Student: The target is a four helix bundle protein from Bacteroides sp.

Target sequence: MMQNFEKLEVWQQARILVNDIYAITREFPEEERYGLTPQLRRAAISISSNIAEGAGRVSPKDQKHFFTMAFGSIYEVLSQIILSFDLGFINEDILQKIRTQIKTISGQLACLSSYIDKKINNSTPKP

Starting nanobody, numbered sequentially along its chain: QVQLQESGGGLVQAGGSLRLSCAASGNKDGLRLMGWYRQAPGKEREFVAAIFRRGLTFYADSVKGRFTISRDNAKNTVYLQMNSLKPEDTAVYYCASAKGRYWGQGTQVTVSS

Co-folded model of the target and the binder:
Amino acid sequence: MMQNFEKLEVWQQARILVNDIYAITREFPEEERYGLTPQLRRAAISISSNIAEGAGRVSPKDQKHFFTMAFGSIYEVLSQIILSFDLGFINEDILQKIRTQIKTISGQLACLSSYIDKKINNSTPKP
Amino acid sequence: QVQLQESGGGLVQAGGSLRLSCAASGNKDGLRLMGWYRQAPGKEREFVAAIFRRGLTFYADSVKGRFTISRDNAKNTVYLQMNSLKPEDTAVYYCASAKGRYWGQGTQVTVSS
């Protein structure tokens, strides 16, 4: 049986991004073993982890907190993948693929966050 | 410091197949990421496929499922198997390495209806 976060399209797209980042970073030079390789992997995993944790929270404010952290990790991945291109570890076509994945995840997460904002506003008690 | 030589181009009927080869030599960093690009008359050069030294591959959407890139690291040779060819695949195909810094001279592929 699938859990709630597994049904979220944004989590499935983050899952795909994690797998792609691992496959790409396996090809990075050995000198990056303690450089970009682990940093990219950690940032990518953090996207999916924060989405899953936010989806599992009861409080909408808690959910929003975790989705905000997922946004931060999205930008960290984008920054590091651009640097990977600058350093010659990937080409422009691979960079564009990852940019497109990031744009999709960002858009889906923004929609989810807006929905959570409505829940927060609708649940605000009377003064 | 990377030298690239393509071969295997030619004329083929639509639906047919061709296999391109790219013999490469040079430093290991220049050969880590290798690929194929193509340029049709009057159009810009476009990406076709890329392969990393350890075998990870990437394809343009227009060729995915029809073309297969592979490499033999012992021979420093990259291959492009092109199946189910269409007239739209007609172009000069270039082997490239190191983010496109090194290019071969190109090989003509012509697909007739």
């Amino acid at each position: 049986m699938m859990q709630n976060f597994e049904k979220l399209e944004v989590w499935q797209q983050a899952r795909i991004l994690v797998n792609d980042i691992y496959a790409i970073t396996r090809e990075f030079p050995e000198e990056e073993r303690y450089g970009l390789t682990p940093q990219l992997r950690r940032a990518a995993i953090s996207i999916s982890s924060n989405i899953a944790e936010g989806a599992g929270r009861v409080s909408p404010k808690d959910q929003k907190h975790f989705f905000t952290m997922a946004f931060g990790s999205i930008y960290e991945v984008l920054s590091q993948i651009i640097l990977s291109f600058d350093l010659g570890f990937i080409n422009e076509d691979i960079l564009q693929k990852i940019r497109t994945q990031i744009k999709t995840i960002s858009g889906q997460l923004a929609c989810l966050s807006s929905y959570i904002d409505k829940k927060i506003n609708n649940s605000t008690p009377k003064p | 410091q990377v030298q690239l030589q393509e071969s295997g181009g030619g004329l083929v009927q639509a639906g047919g197949s061709l296999r391109l080869s790219c013999a490469a030599s040079g430093n290991k960093d220049g050969l880590r990421l290798m690929g194929w690009y193509r340029q049709a008359p009057g159009k810009e050069r476009e990406f076709v496929a890329a392969i990393f030294r350890r075998g990870l591959t990437f394809y343009a959407d227009s060729v995915k499922g029809r073309f297969t890139i592979s490499r033999d690291n012992a021979k420093n040779t990259v291959y492009l198997q092109m199946n189910s060819l269409k007239p739209e695949d007609t172009a000069v195909y270039y082997c490239a390495s190191a983010k496109g810094r090194y290019w071969g001279q190109g090989t003509q592929v012509t697909v007739s209806s």

Tutor: All structures here, and all verdicts on whether binding rises, falls or holds, are computed rather than measured.

Student: What happens to binding in the nanobody's p.Leu56Pro variant?

Tutor: It is predicted to go down sharply. Leu56, in the CDR2 loop, rests against the target's helical Ala23, Ile24 and Glu27, with a backbone hydrogen bond to Glu27. The variant has no reliable bound pose. Proline lacks an amide hydrogen and restricts the backbone, so it may disturb both bonding and packing.

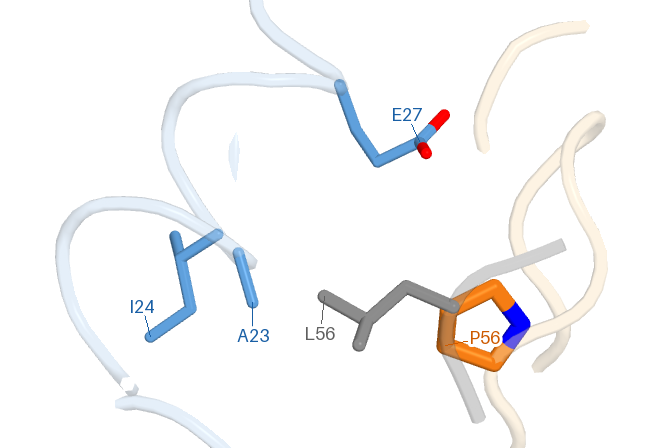
The p.Leu56Pro site, with the old side chain gray, the new one orange, and target Ala23, Ile24 and Glu27 blue. These views use one predicted model apiece and draw its polar contacts as dashes; the text follows the consensus of the predictions, so the two can differ.

Student: How does p.Leu33Lys/p.Leu56Met look for binding?

Tutor: Poor; predicted binding deteriorates greatly, and the nanobody's placement becomes uncertain. Leu33 in CDR1 normally meets target Ile90, Asn91 and Ile94. A charge beside those isoleucines could be costly, but its effect cannot be separated from methionine's.

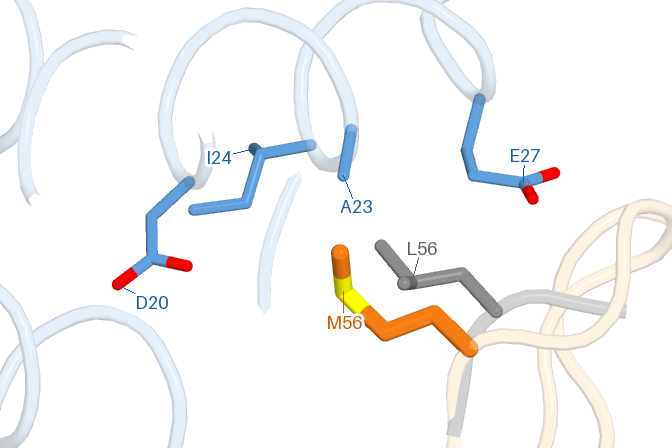
The p.Leu56Met substitution beside target Asp20, Ala23, Ile24 and Glu27.

Student: Could p.Leu56Asp boost binding?

Tutor: No, it is predicted to reduce binding severely. Leucine's contacts give way to no dependable pose. Aspartate probably suits neither the target's nonpolar Ala23 and Ile24 nor its negatively charged Glu27.

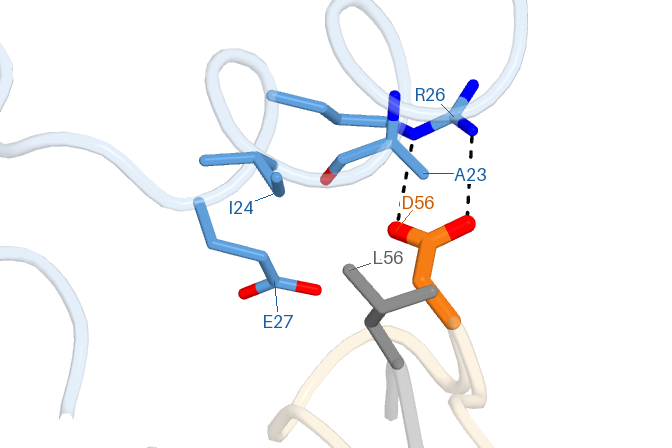
The p.Leu56Asp substitution with target Ala23, Ile24, Arg26 and Glu27.

Student: Predict the effect of p.Leu56Phe/p.Phe58Tyr on complex formation.

Tutor: It is predicted to be disfavoured. Phe56 keeps leucine's contacts, and binder Arg54 gains contact with target Arg26. Also in CDR2, Tyr58 retains target Ile94 and Lys97 but trades Ile24 for Asp93. Losing that nonpolar contact may matter, though neither substitution is tested alone.

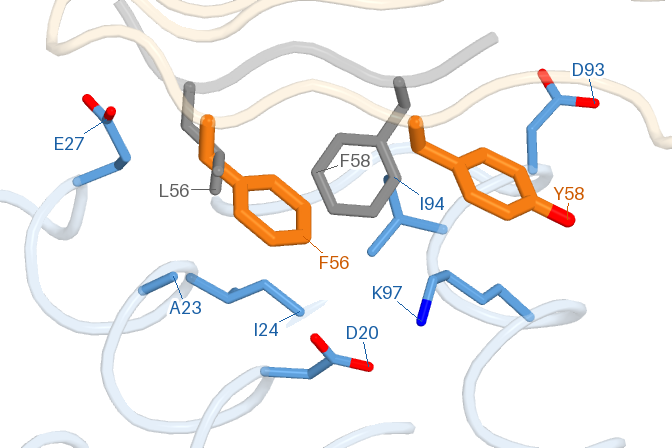
The p.Leu56Phe/p.Phe58Tyr pair near target Ala23, Ile24, Glu27, Asp93, Ile94 and Lys97.

Student: Is p.Arg54Thr a gain-of-affinity substitution?

Tutor: No, predicted affinity falls steeply. Arg54 in CDR2 lies against target Glu27, shares a backbone hydrogen bond with it, and forms a salt bridge with target Glu30. Threonine yields no convincing complex, perhaps because this acidic patch prefers a long, positive side chain.

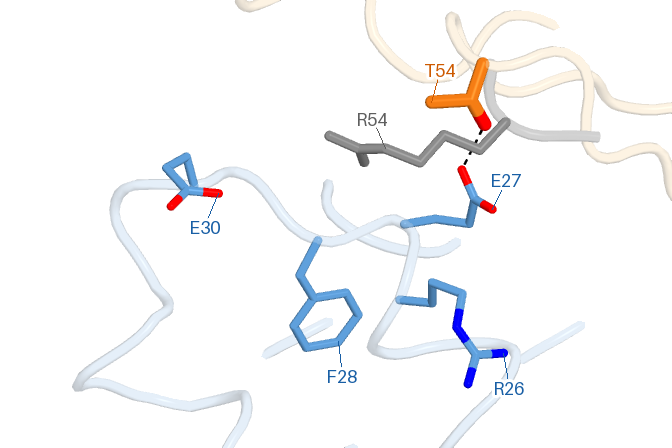
The p.Arg54Thr site with target Arg26, Glu27, Phe28 and Glu30.

Student: With p.Ala50Arg, does the binder become less sticky?

Tutor: Yes, far less sticky in the prediction, with no settled pose. Ala50 in CDR2 only grazes target Asn91, and there may be too little room for arginine.

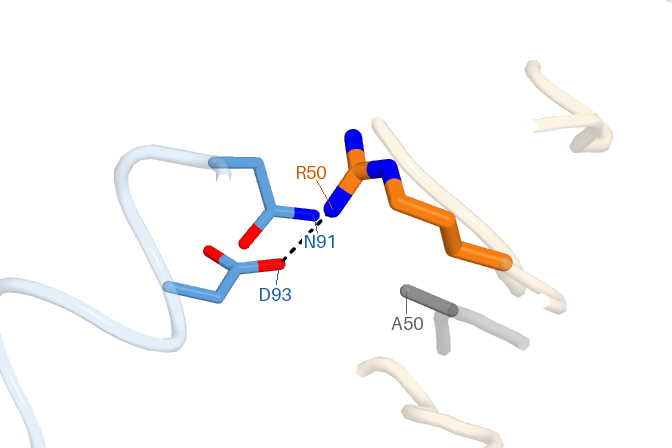
The p.Ala50Arg substitution near target Asn91 and Asp93.

Student: What happens to binding with p.Leu56Gly?

Tutor: It is expected to go down, though less than with proline or aspartate. Glycine has no side chain to cover target Ala23 and Ile24, which may explain why the pose becomes uncertain. The starting nanobody remains the working design.

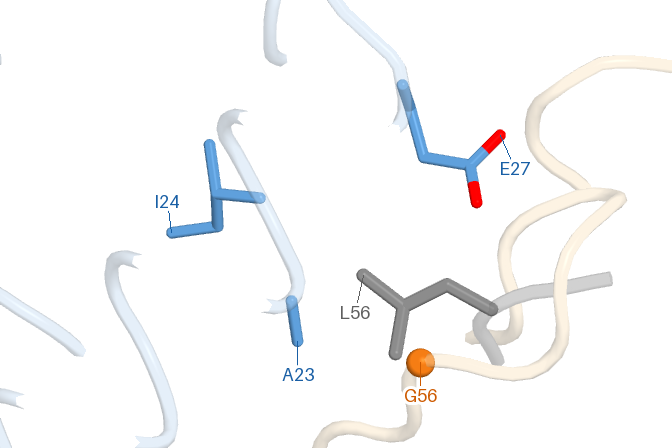
The p.Leu56Gly site facing target Ala23, Ile24 and Glu27.

Student: How does p.Arg53Leu/p.Lys99Asn look?

Tutor: Promising: predicted binding improves, and both substitutions enter the working design. In CDR2, Arg53 only brushes target Glu27, whereas Leu53 makes a backbone hydrogen bond to it. In CDR3, Asn99 loses lysine's hydrogen bond to the target's Phe85 backbone, but still touches Phe85 and adds Asn91. Binder Leu33 loses target Ile94, and framework Tyr37 loses its hydrogen bond to target Asp93. Either substitution, or both, could account for the net gain.

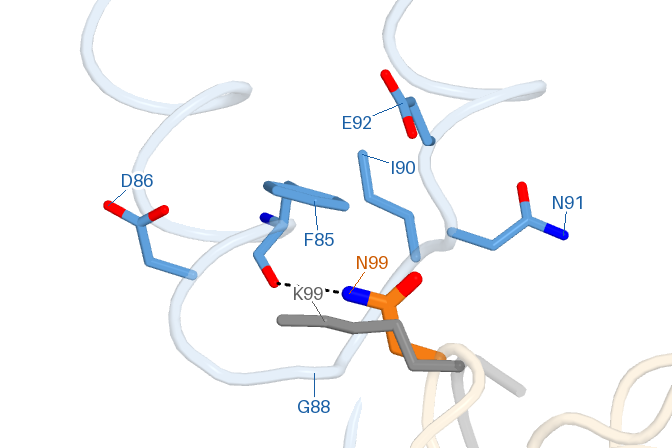
The p.Lys99Asn substitution among target Phe85, Asp86, Gly88, Ile90, Asn91 and Glu92.

Student: Could p.Gly55Ala strengthen binding?

Tutor: No, it greatly weakens modelled binding. Gly55 in CDR2 makes a backbone hydrogen bond to target Glu27, while the alanine variant cannot be placed reliably. The loop may need backbone angles that only glycine adopts easily.

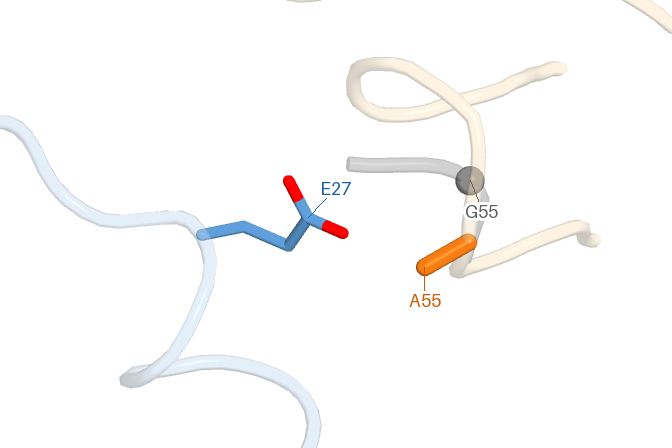
The p.Gly55Ala variant laid onto the working design's pose, beside target Glu27.

Student: What is the prediction for complex formation with p.Arg54Asn/p.Leu56Gly?

Tutor: It is predicted to be strongly disfavoured, with no clear pose. The binder gives up Arg54's packing against target Glu27 and Leu56's against target Ala23, Ile24 and Glu27. Earlier rounds suggest both losses could contribute.

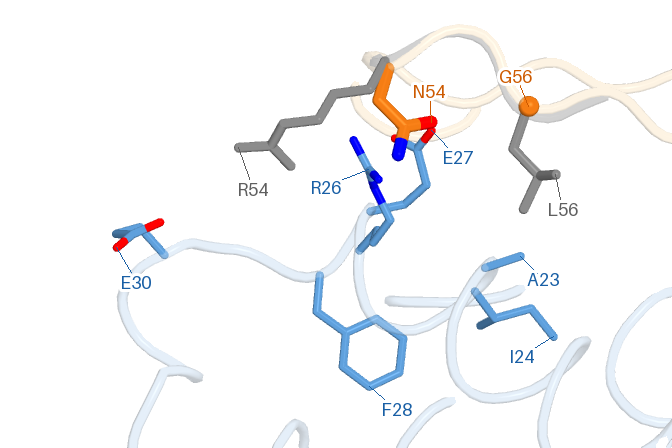
The p.Arg54Asn/p.Leu56Gly variant overlaid on the working design's pose, near target Ala23, Ile24, Glu27 and Glu30.

Student: Does p.Phe52Gly/p.Asn99Ile gain affinity?

Tutor: No, modelled affinity drops a long way. Phe52 in CDR2 spans target Glu27, Ile90 and Ile94, while binder Asn99 meets target Phe85 and Asn91. No trustworthy pose remains. Removing the ring may leave a cavity, but isoleucine could share the blame.

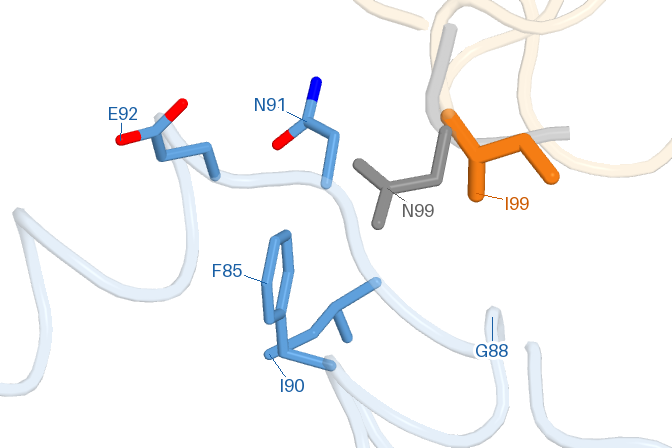
The p.Asn99Ile site with target Phe85, Gly88, Ile90, Asn91 and Glu92.

Student: Is the binder less sticky with p.Phe52Asn/p.Asn99Trp?

Tutor: Yes, it is expected to be much less sticky, and its position is unresolved. Small, polar asparagine probably replaces the ring poorly against target Ile90 and Ile94, while tryptophan may crowd the area around target Phe85. This round cannot distinguish the two.

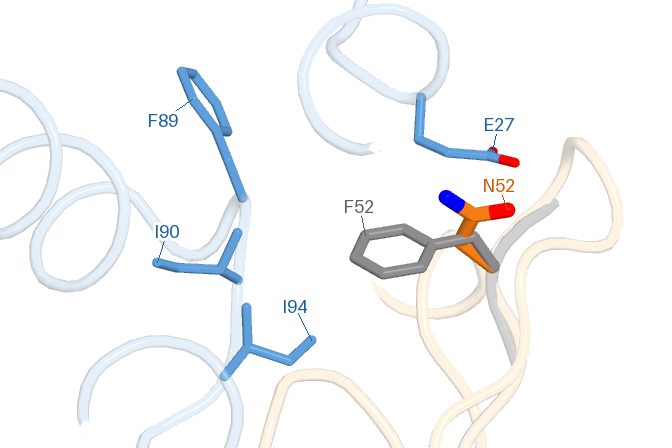
The p.Phe52Asn substitution laid onto the working design's pose, with target Glu27, Phe89, Ile90 and Ile94.

Student: What happens to binding with p.Ala98Gly?

Tutor: It is predicted to go up, and the working design takes this substitution. Ala98 in CDR3 has no steady target contact, and Gly98 only skims target Asn91. However, two hydrogen bonds return: binder Tyr37 to target Asp93, and binder position 99, now asparagine, to the target's Phe85 backbone. Glycine may let the loop settle more favourably.

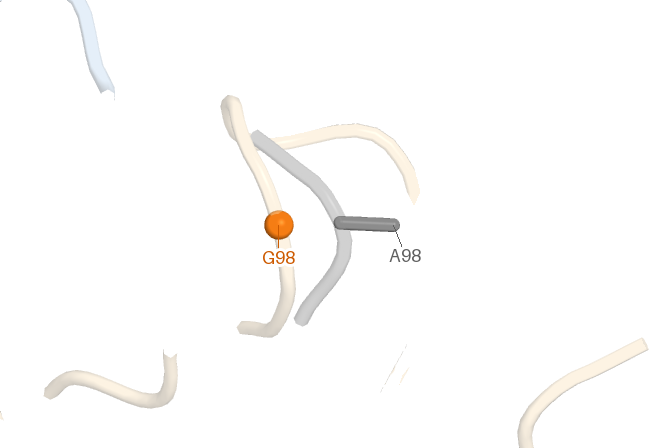
The p.Ala98Gly site, with no target residue close enough to draw.

Student: How does p.Arg32Leu look for binding?

Tutor: Poor; computed binding deteriorates badly. Arg32 in CDR1 leans on target Pro29. Leucine keeps that contact and adds target Phe89, so the contacts do not explain the loss.

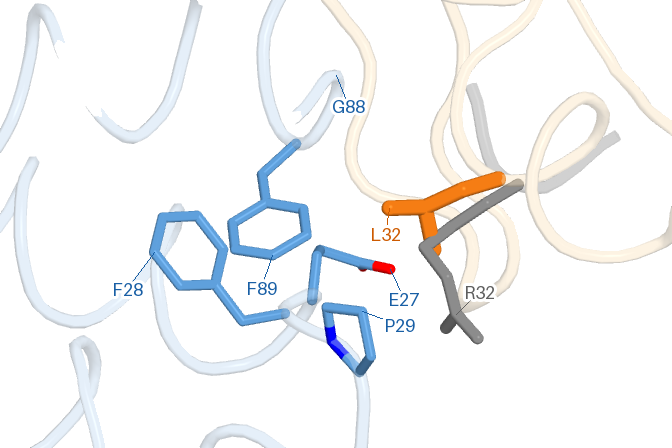
The p.Arg32Leu substitution beside target Glu27, Phe28, Pro29, Gly88 and Phe89.

Student: Could p.Gly55Gln boost binding?

Tutor: No, it is expected to cut binding drastically. Where glycine bonds to target Glu27, glutamine gives no credible pose. Since even alanine fares very badly, the difficulty is probably having any side chain here.

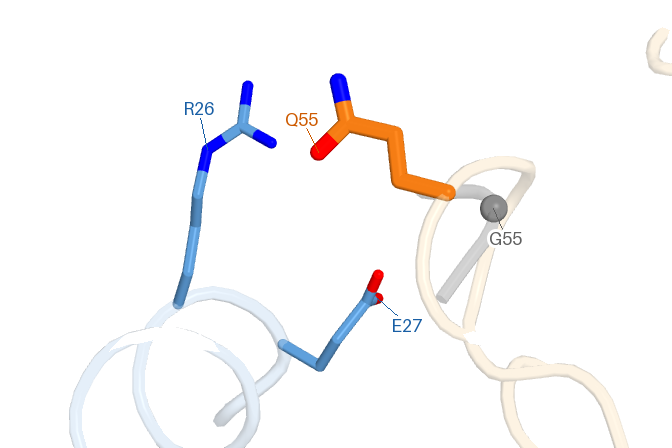
The p.Gly55Gln variant superimposed on the working design's pose, near target Arg26 and Glu27.

Student: Predict how p.Leu56Val affects complex formation.

Tutor: It is predicted to be heavily disfavoured. Valine keeps target Ala23 and Glu27, including the backbone hydrogen bond, but misses Ile24. Binder Asn99 also gains target Asn91 while losing its hydrogen bond to target Phe85. Being hydrophobic seems insufficient at position 56; leucine's reach and shape probably matter.

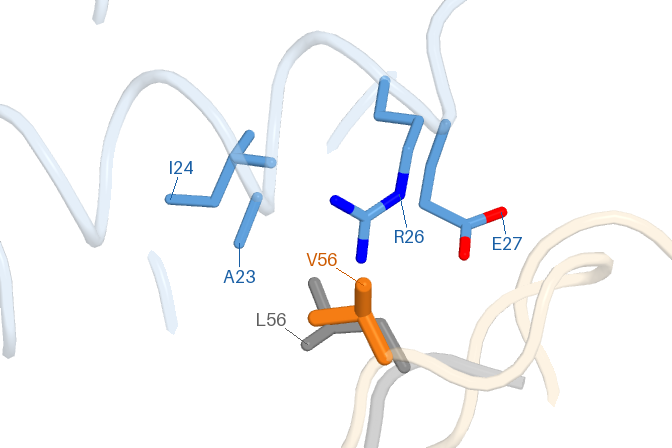
The p.Leu56Val site with target Ala23, Ile24, Arg26 and Glu27.

Student: Is p.Ala50Ile a gain-of-affinity substitution?

Tutor: No, it reduces predicted affinity. Isoleucine turns alanine's glancing contact into packing against target Asn91 and Ile94, and binder Arg32 gains a hydrogen bond to the target's Glu27 backbone. But binder Phe58 exchanges target Ile24 for Asp93, so the added bulk may displace a more useful contact.

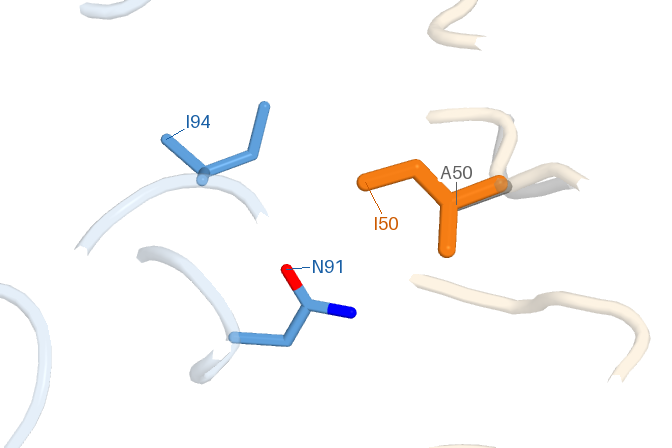
The p.Ala50Ile substitution next to target Asn91 and Ile94.

Student: Does p.Met34Ile make the binder less sticky?

Tutor: No, it is predicted to become stickier, and Ile34 joins the working design. Neither residue at this CDR1 position contacts the target steadily, so contacts offer no explanation. Isoleucine might support the loop from within the nanobody.

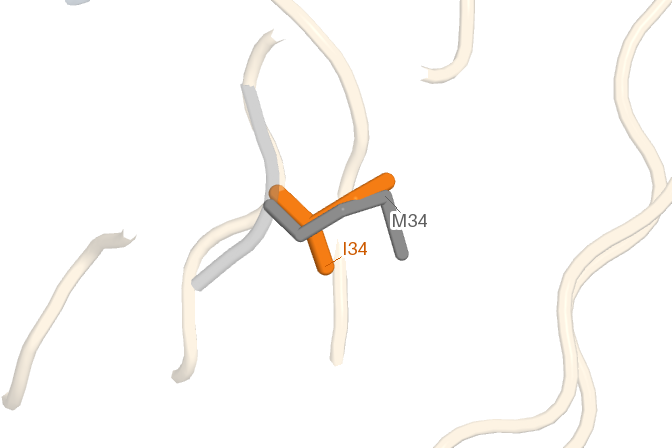
The p.Met34Ile site, with no target residue near enough to show.

Student: What happens to binding with p.Asn99Gly?

Tutor: Computed binding goes down, so asparagine stays. Asn99 hydrogen-bonds to the target's Phe85 backbone and nestles against Phe85 and Gly88. Glycine holds none of these contacts, which plausibly explains the decline.

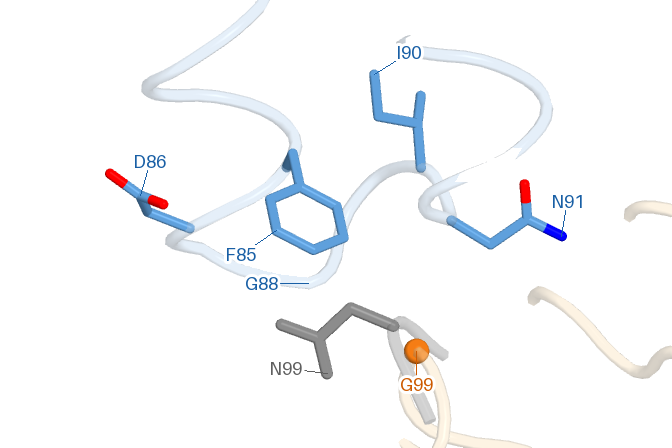
The p.Asn99Gly substitution among target Phe85, Asp86, Gly88, Ile90 and Asn91.

Student: Which design comes out best overall?

Tutor: The one carrying p.Met34Ile/p.Arg53Leu/p.Ala98Gly/p.Lys99Asn. It is predicted to bind far better than the starting nanobody, with a confidently modelled interface.

Its sequence: QVQLQESGGGLVQAGGSLRLSCAASGNKDGLRLIGWYRQAPGKEREFVAAIFLRGLTFYADSVKGRFTISRDNAKNTVYLQMNSLKPEDTAVYYCASGNGRYWGQGTQVTVSS

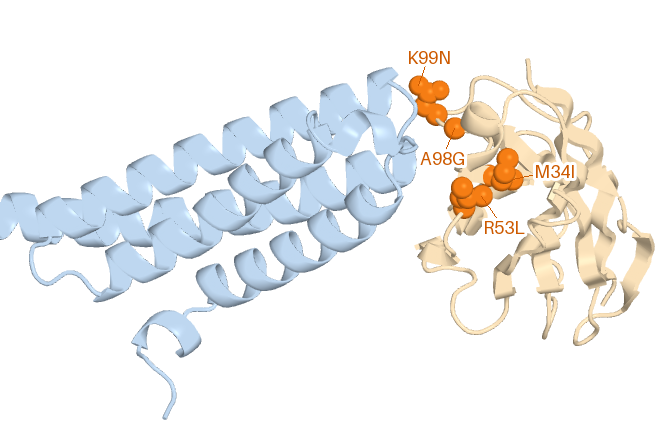
The whole final complex, with the target pale blue, the binder pale orange, and side chains that differ from the start as orange spheres.

Student: What does this target want from a binder?

Tutor: The predictions favour a CDR2 that holds target Glu27 through backbone hydrogen bonds at binder positions 54 to 56, with long, positive arginine at 54, glycine at 55 and leucine at 56. Around it, they favour fitted nonpolar packing: binder Leu56 on target Ala23 and Ile24, binder Phe58 on target Ile24 and Ile94, binder Phe52 on target Ile94, and binder Leu33 on target Ile90. The evidence for positions 33, 52 and 58 is softer, since they change only in pairs.

Elsewhere, they favour binder Arg32 beside target Pro29, and a hydrogen-bonding Asn99 at the target's Phe85 backbone. Binder Gly98 and Ile34 seem to help indirectly, while Leu53's own contribution is unresolved. Framework Phe47 meets target Asp93 but is never varied.

They argue against a side chain at binder position 55, bulk at 50, leucine at 32, glycine at 99, shortening 54, or replacing Leu56. Variants that give up a contact with target Ile24 fare worse even when they gain contacts elsewhere.